Nanobody swaps against a Curtobacterium DUF2922 protein

This site on a DUF2922 domain-containing protein from Curtobacterium posed a mixed chemical problem. A binder had to cover a largely nonpolar helix face while accommodating the charged and polar groups around it, which are costly to bury without partners.

Target sequence: MADPIFEQVFTVARGDEAITSYQMTQAKAEADLARVQAAMVTASLTPDIVLATVEKTTTYGKPIPITA

Starting nanobody sequence: QVQLQESGGGLVQAGGSLRLSCAASGRSFKPIFMGWFRQAPGKEREFVAAIIWLDGTTKYVDSVKGRFTISRDNSKNTVYLEMNSLKPEDTAVYYCGAFVEVGLGYGDSIPEFYWGQGTQVTVSS

Computed backbone of the complex, before any changes:
């Protein structure tokens, strides 16, 4: 088992779910938040969105052999 | 990147019904919300209805509440507008609008608005 990789990433969330790409910086996710807010206002939708942090853990499994 | 294709417009008598469709196609995209807007001659484009893709939350302009229903088919990236009890005032070009994220959700994607070409709806008295 490979060592786990821990990352903190940022996204725009509605309720408990992400609706935009995960961004590696808070500033990029804040830009996404502004874009989504402006677009939702254009469509007369209530944004109900927040900036969220997501703690991501990655563990790679065993390699898969390639056969002919 | 994303193409929106409307269909279902036409001529109908007052009190009649029409169903509009808008299919989104392209590489590696995810809708955030989709909706319908309309533009009558000499007027600005106005919001009609929208649906949030994640949870299906809908919003309507007051003038169509109870008469129009927006719905979606997630598997086809398609949004529908069922229009009932149509009035001459509903006559307009109806545009599909979509706010989508292009890419697979990593880093460089930016959500953007896309518009269809429009479909004519004409309601005769």
């Amino acid at each position: 088992m490979a060592d786990p990789i821990f990352e903190q990433v940022f996204t725009v969330a509605r309720g408990d779910e992400a609706i935009t790409s995960y961004q590696m910086t808070q500033a990029k996710a804040e830009a996404d938040l502004a874009r989504v807010q402006a677009a939702m206002v254009t469509a007369s939708l209530t944004p109900d969105i927040v900036l969220a942090t997501v703690e991501k853990t990655t563990t790679y499994g065993k390699p898969i052999p390639i056969t002919a | 990147q994303v193409q929106l294709q409307e269909s279902g417009g036409g001529l109908v008598q007052a009190g009649g019904s029409l169903r509009l469709s808008c299919a989104a196609s392209g590489r590696s995209f995810k809708p955030i919300f989709m909706g319908w807007f309309r533009q009558a001659p000499g007027k600005e484009r106005e919001f009609v209805a929208a649906i949030i893709w994640l949870d299906g939350t809908t919003k309507y302009v007051d003038s169509v509440k109870g008469r129009f229903t927006i719905s979606r088919d997630n598997s086809k990236n398609t949004v529908y507008l069922e229009m009932n009890s149509l009035k001459p005032e509903d006559t307009a070009v109806y545009y599909c609008g979509a706010f989508v994220e292009v890419g697979l959700g990593y880093g460089d994607s930016i959500p953007e608005f896309y518009w269809g070409q429009g479909t004519q709806v004409t309601v005769s008295s």

Nothing was tested at the bench, so all structures and effects on binding are model predictions. A script chose the swaps in the nanobody, making each variant from the baseline, the best design up to that point. Numbering is sequential along each chain and follows no antibody scheme.

The first variant was I52L+F99Y. Ile52 in CDR2 had rested against target Arg14 and Leu45, and Phe99 in CDR3 against target Arg35, Val36 and Ala39. The predicted verdict on binding was unfavorable. No reliable pose emerged, so neither the shifted branch nor the added hydroxyl could be singled out.

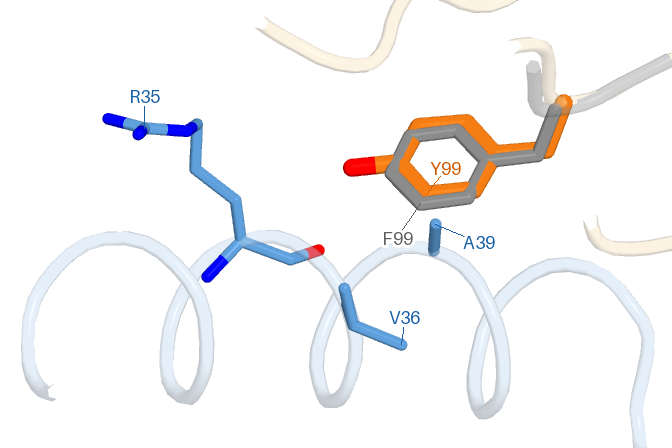
F99Y beside target Arg35, Val36 and Ala39, with the old side chain gray, the new one orange and target residues blue. Dashes in these pictures mark polar contacts in a single prediction; the text goes by what most predictions agree on, which may be fewer bonds.

In F33W+G107F, CDR1's Phe33 had covered target Ala39, Met40, Ala43 and Leu45, while CDR3's Gly107 had shared a backbone hydrogen bond with target Tyr22. In the modelling, the pair appeared to compromise binding. Trp33 hydrogen-bonded to the backbone of target Ala39 but lost Met40. Phe107 lay against target Val9, Tyr22, Met24 and Lys56, and the backbone bond passed to binder Tyr106. The added aromatic surface may not have made up for a poorer fit on the helix.

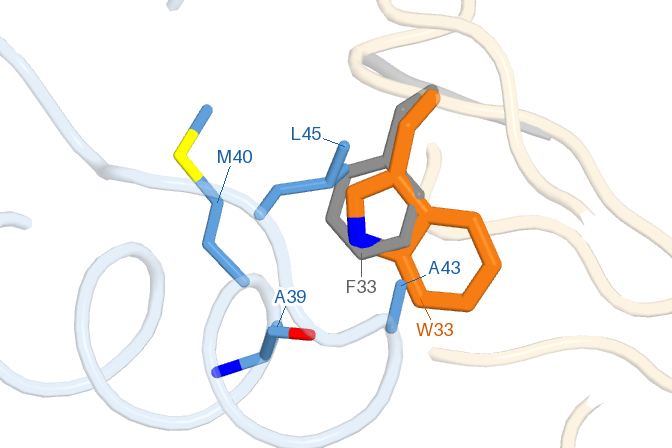
F33W with target Ala39, Met40, Ala43 and Leu45.

F33L+L54V shrank both Phe33, on that nonpolar patch, and CDR2's Leu54, which had touched target Glu17 and Ile19. With these swaps in place, predicted binding was weaker than for the baseline. Val54 kept both neighbors, but Leu33 reached only target Met40, suggesting that lost helix coverage was the cost.

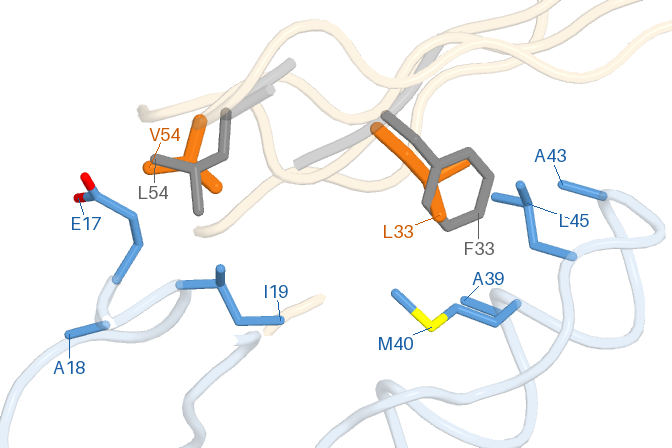
F33L+L54V with target Glu17, Ile19, Ala39, Met40, Ala43 and Leu45.

P111V replaced a CDR3 proline that had leaned on target Arg35. The computed verdict was unfavorable. Val111 kept that contact and hydrogen-bonded to the arginine through its backbone, but binder Ile110 left target Arg35 and binder Ser109 lost its bond to target Ser21. Removing the proline ring may have shifted the loop.

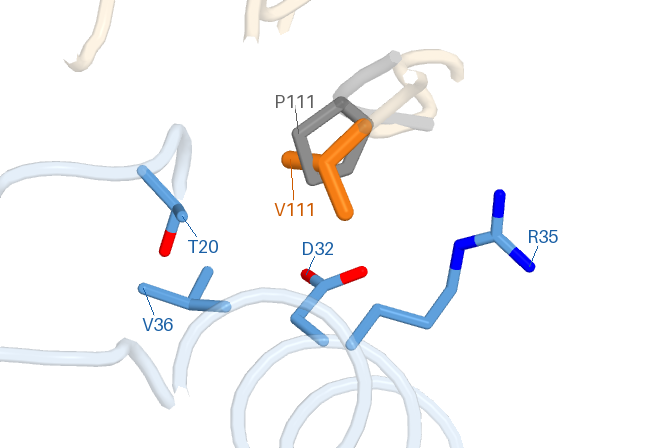
P111V among target Thr20, Asp32, Arg35 and Val36.

G105L+P111N changed the same proline along with Gly105, which had only grazed target Ser21 and Tyr22. By prediction, the combination appeared neutral, and it was not kept. Leu105 found no lasting partner and Asn111 only brushed the helix. Binder Ile110 again left target Arg35, while binder Ile32 gained target Ile19 and Val36, and binder Tyr106 gained target Met24. Gains and losses perhaps cancelled.

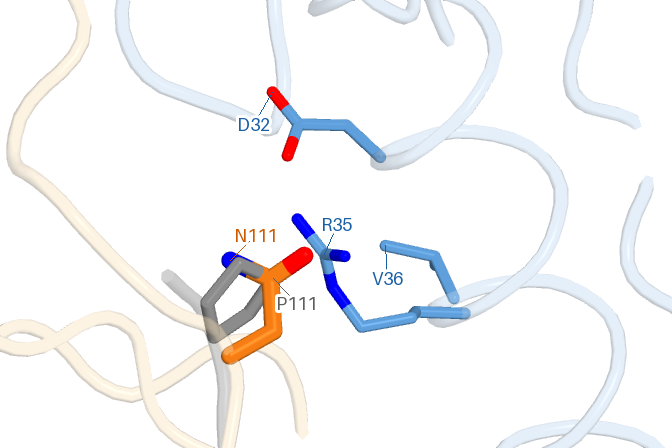
P111N with target Asp32, Arg35 and Val36.

I32W+F33W put adjacent tryptophans in CDR1, where Ile32 had skimmed target Ile19 and Thr20 and Phe33 had covered the nonpolar patch. With both in place, modelled binding was far weaker than for the baseline. The complex could not be placed with confidence, and two indole rings may simply have been too bulky.

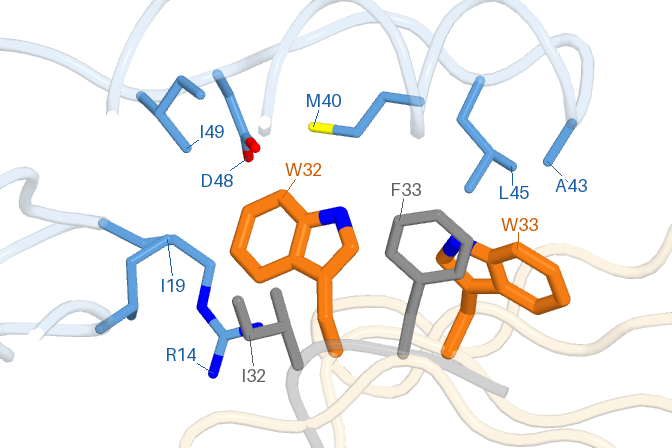
I32W+F33W near target Arg14, Ile19, Met40, Ala43 and Leu45.

I32L+D55I altered the lightly engaged Ile32 and CDR2's Asp55, which had formed a salt bridge with target Arg14. The predicted verdict was strongly unfavorable. There was no dependable pose to inspect. Depriving the arginine of its counter-charge was a plausible cause, although that swap was not tested alone.

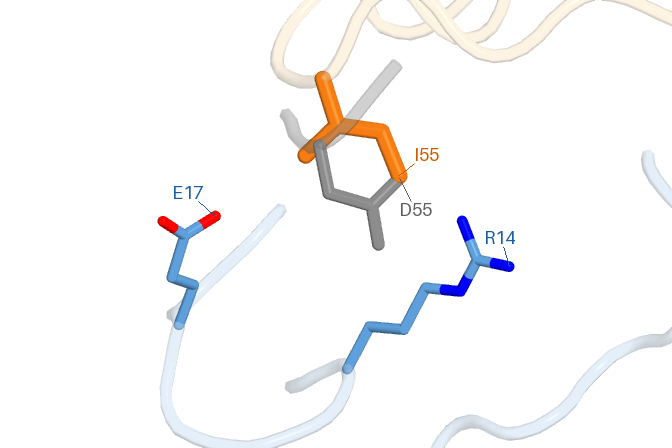
D55I beside target Arg14 and Glu17.

F113W enlarged a CDR3 ring that had sat on target Ala39 and Thr42. In the calculations it appeared neutral, and the baseline stood. Trp113 held the same partners, while binder Ile32 picked up target Val36 and binder Phe37 picked up target Thr42. Either aromatic ring seemed able to cover this spot.

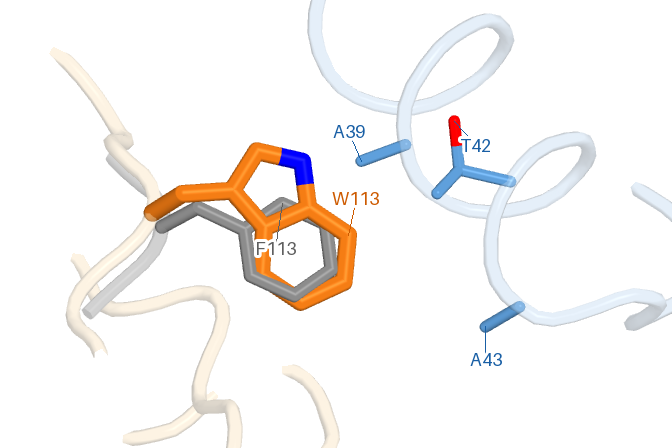
F113W with target Ala39, Thr42 and Ala43.

K30M+D55W removed two charges: CDR1's Lys30, in marginal contact with target Ala18, and Asp55, the partner of target Arg14. With these swaps, binding was predicted to be much weaker than for the baseline. No trustworthy pose resulted, but a second large drop on replacing Asp55 pointed toward the salt bridge.

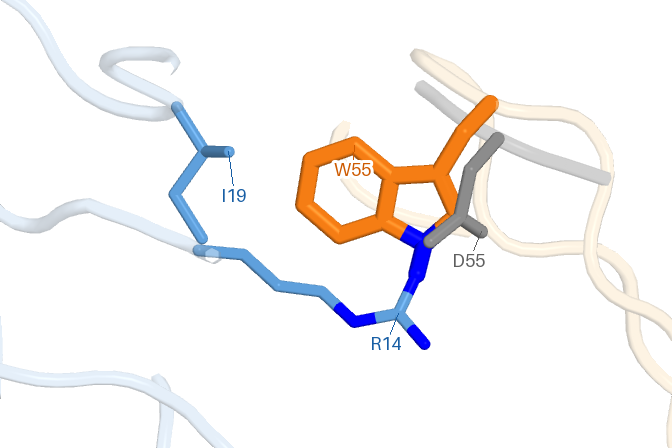
D55W near target Arg14 and Ile19.

K30H+F99V changed the peripheral Lys30 and Phe99, whose ring had spanned target Arg35, Val36 and Ala39. The modelled verdict was unfavorable. His30 only grazed target Ser21, and Val99 scarcely reached target Ala39. Among other shifts, binder Pro111 gained target Asp32 and Val36, and binder Ile52 lost target Leu45. Valine was probably too short to stand in for the ring.

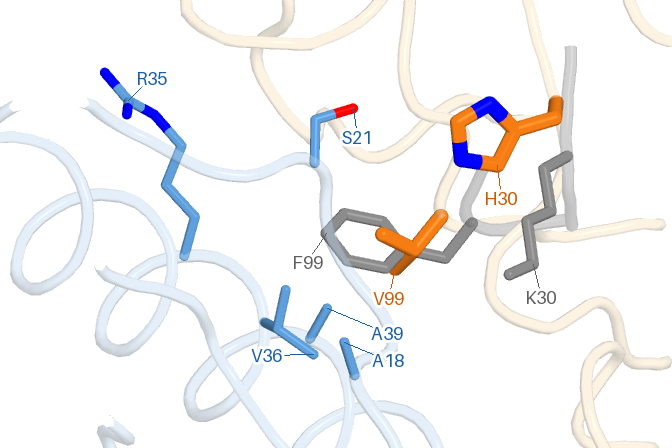
K30H+F99V with target Ala18, Ser21, Arg35, Val36 and Ala39.

F33W+A50Y enlarged Phe33 and CDR2's Ala50, both of which had touched target Leu45. In the prediction, the pair appeared to compromise binding severely. The pose was uncertain, but crowding of two larger rings around the same leucine was a reasonable explanation.

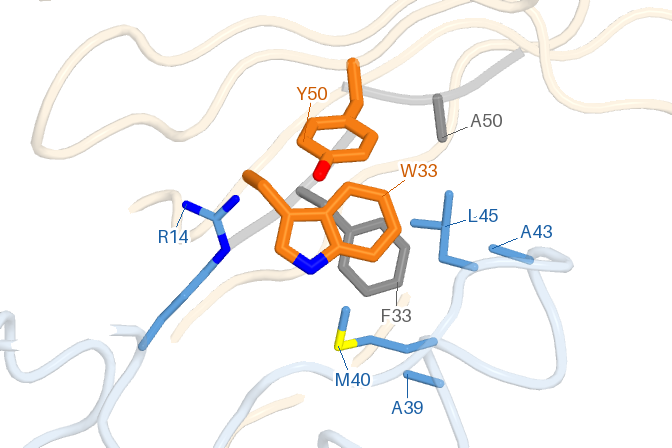
F33W+A50Y with target Arg14, Ala39, Met40, Ala43 and Leu45.

F113V put a small branched side chain where the ring had met target Ala39 and Thr42. With it in place, computed binding was weaker than for the baseline. No clear pose was obtained. Since tryptophan had been tolerated, the position probably needed a broad side chain to reach these small residues.

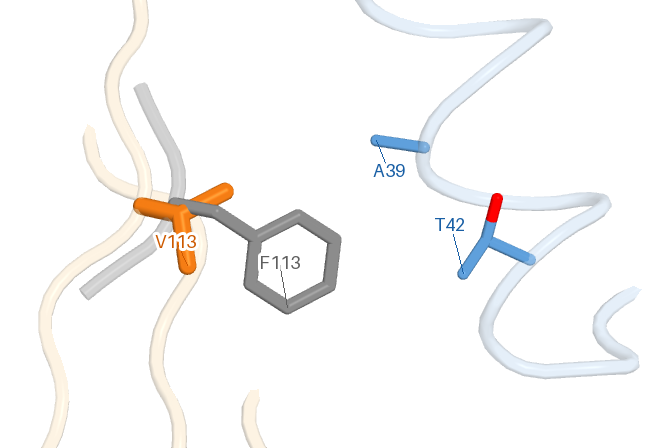
F113V beside target Ala39 and Thr42.

L54Q+F113W replaced Leu54, which had lain against target Glu17 and Ile19, and Phe113, on target Ala39 and Thr42. The predicted verdict was favorable, and this variant became the baseline. Gln54 kept the leucine's contacts and added hydrogen bonds to target Glu17 and to both the side chain and backbone of target Arg14. Trp113 retained its partners. Because F113W alone had been neutral, the gain likely came from glutamine, whose amide can both donate and accept hydrogen bonds along this charged loop.

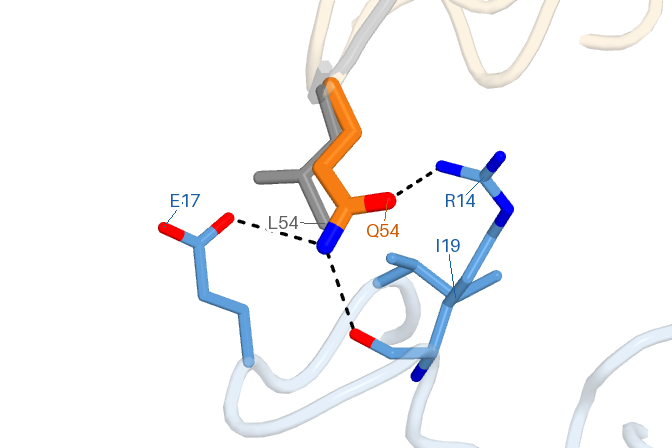
L54Q with target Arg14, Glu17 and Ile19.

D55I+E101F removed two carboxylates. Asp55 had paired with target Arg14. CDR3's Glu101 had touched target Thr20 and hydrogen-bonded to the side chain and backbone of target Ser21, though it lay near the like charge of target Asp32. As modelled, the pair appeared to compromise binding greatly. No convincing pose remained, and any relief of repulsion was presumably outweighed by lost polar bonds.

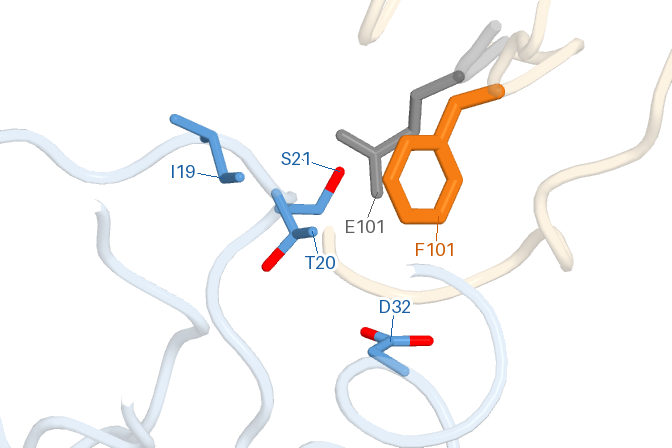
E101F among target Ile19, Thr20, Ser21 and Asp32.

K30S+P31I changed Lys30, which had just brushed target Ala18, and Pro31, which had no regular partner. With both in place, predicted binding was stronger than for the baseline, and both were carried forward. Neither new residue held a stable target contact, although binder Asp108 in CDR3 gained a salt bridge with target Lys28. The local contacts did not explain the gain, which may have reflected a change in loop shape.

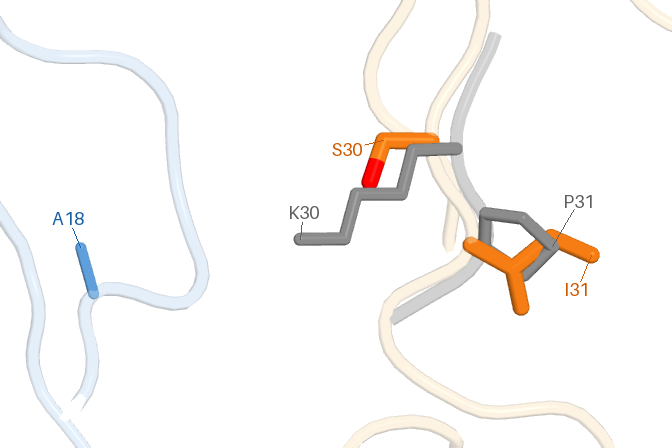
K30S+P31I with target Ala18.

S109T added a methyl group to a CDR3 serine whose backbone, in this baseline, had hydrogen-bonded to target Gln23. The computed verdict was favorable, and the swap was kept. Thr109 hydrogen-bonded to target Gln23 and, through its backbone, to target Lys28. Binder Pro111 gained target Val36, while binder Asp108 lost its salt bridge. Threonine's branching may have steadied the loop while preserving a hydroxyl.

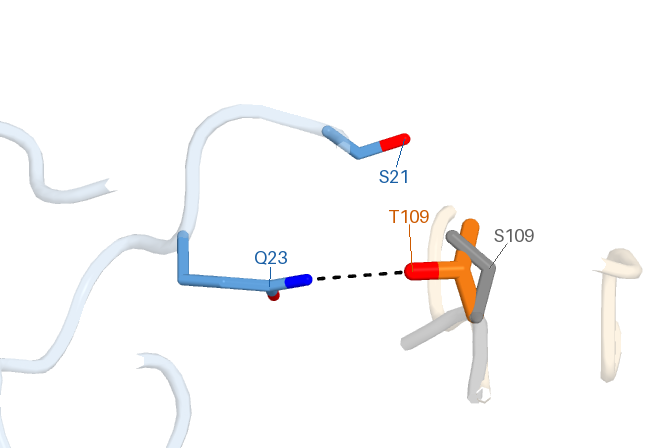
S109T beside target Ser21 and Gln23.

The best design overall carried K30S+P31I+L54Q+S109T+F113W. It was predicted to bind far better than the start, with a confidently modelled interface.

Final nanobody sequence: QVQLQESGGGLVQAGGSLRLSCAASGRSFSIIFMGWFRQAPGKEREFVAAIIWQDGTTKYVDSVKGRFTISRDNSKNTVYLEMNSLKPEDTAVYYCGAFVEVGLGYGDTIPEWYWGQGTQVTVSS

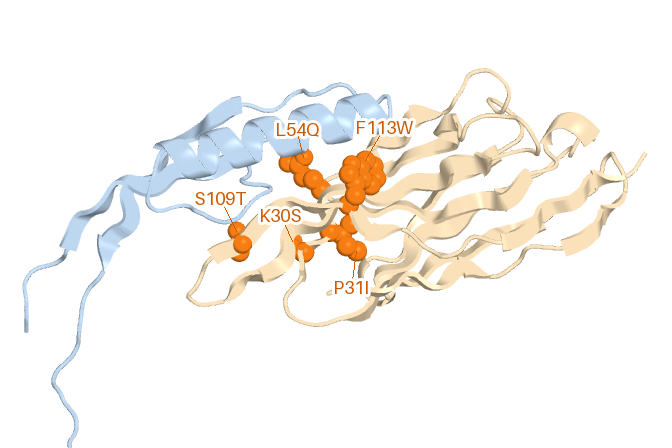
The whole final complex, with the target pale blue, the binder pale orange and side chains that differ from the start as orange spheres.

Taken together, the predictions favored aromatic cover for the target's helix and neighboring Leu45: phenylalanine at binder positions 33 and 99, and phenylalanine or tryptophan at 113. Binder Ala50, Ile52 and the framework residues Phe37 and Phe47 completed that surface. Around it they favored matched polar groups, with binder Gln54 and Asp55 at target Arg14, binder Glu101 at target Ser21, and binder Thr109 at target Gln23 and Lys28. Binder Pro111 and Glu112 engaged target Arg35, and the binder's Ser30 and Ile31 were favored as a pair, apparently indirectly. The predictions argued against shrinking the aromatic residues, crowding positions 32, 33 and 50 with larger rings, or making 55 and 101 hydrophobic, though most of that evidence came from paired swaps.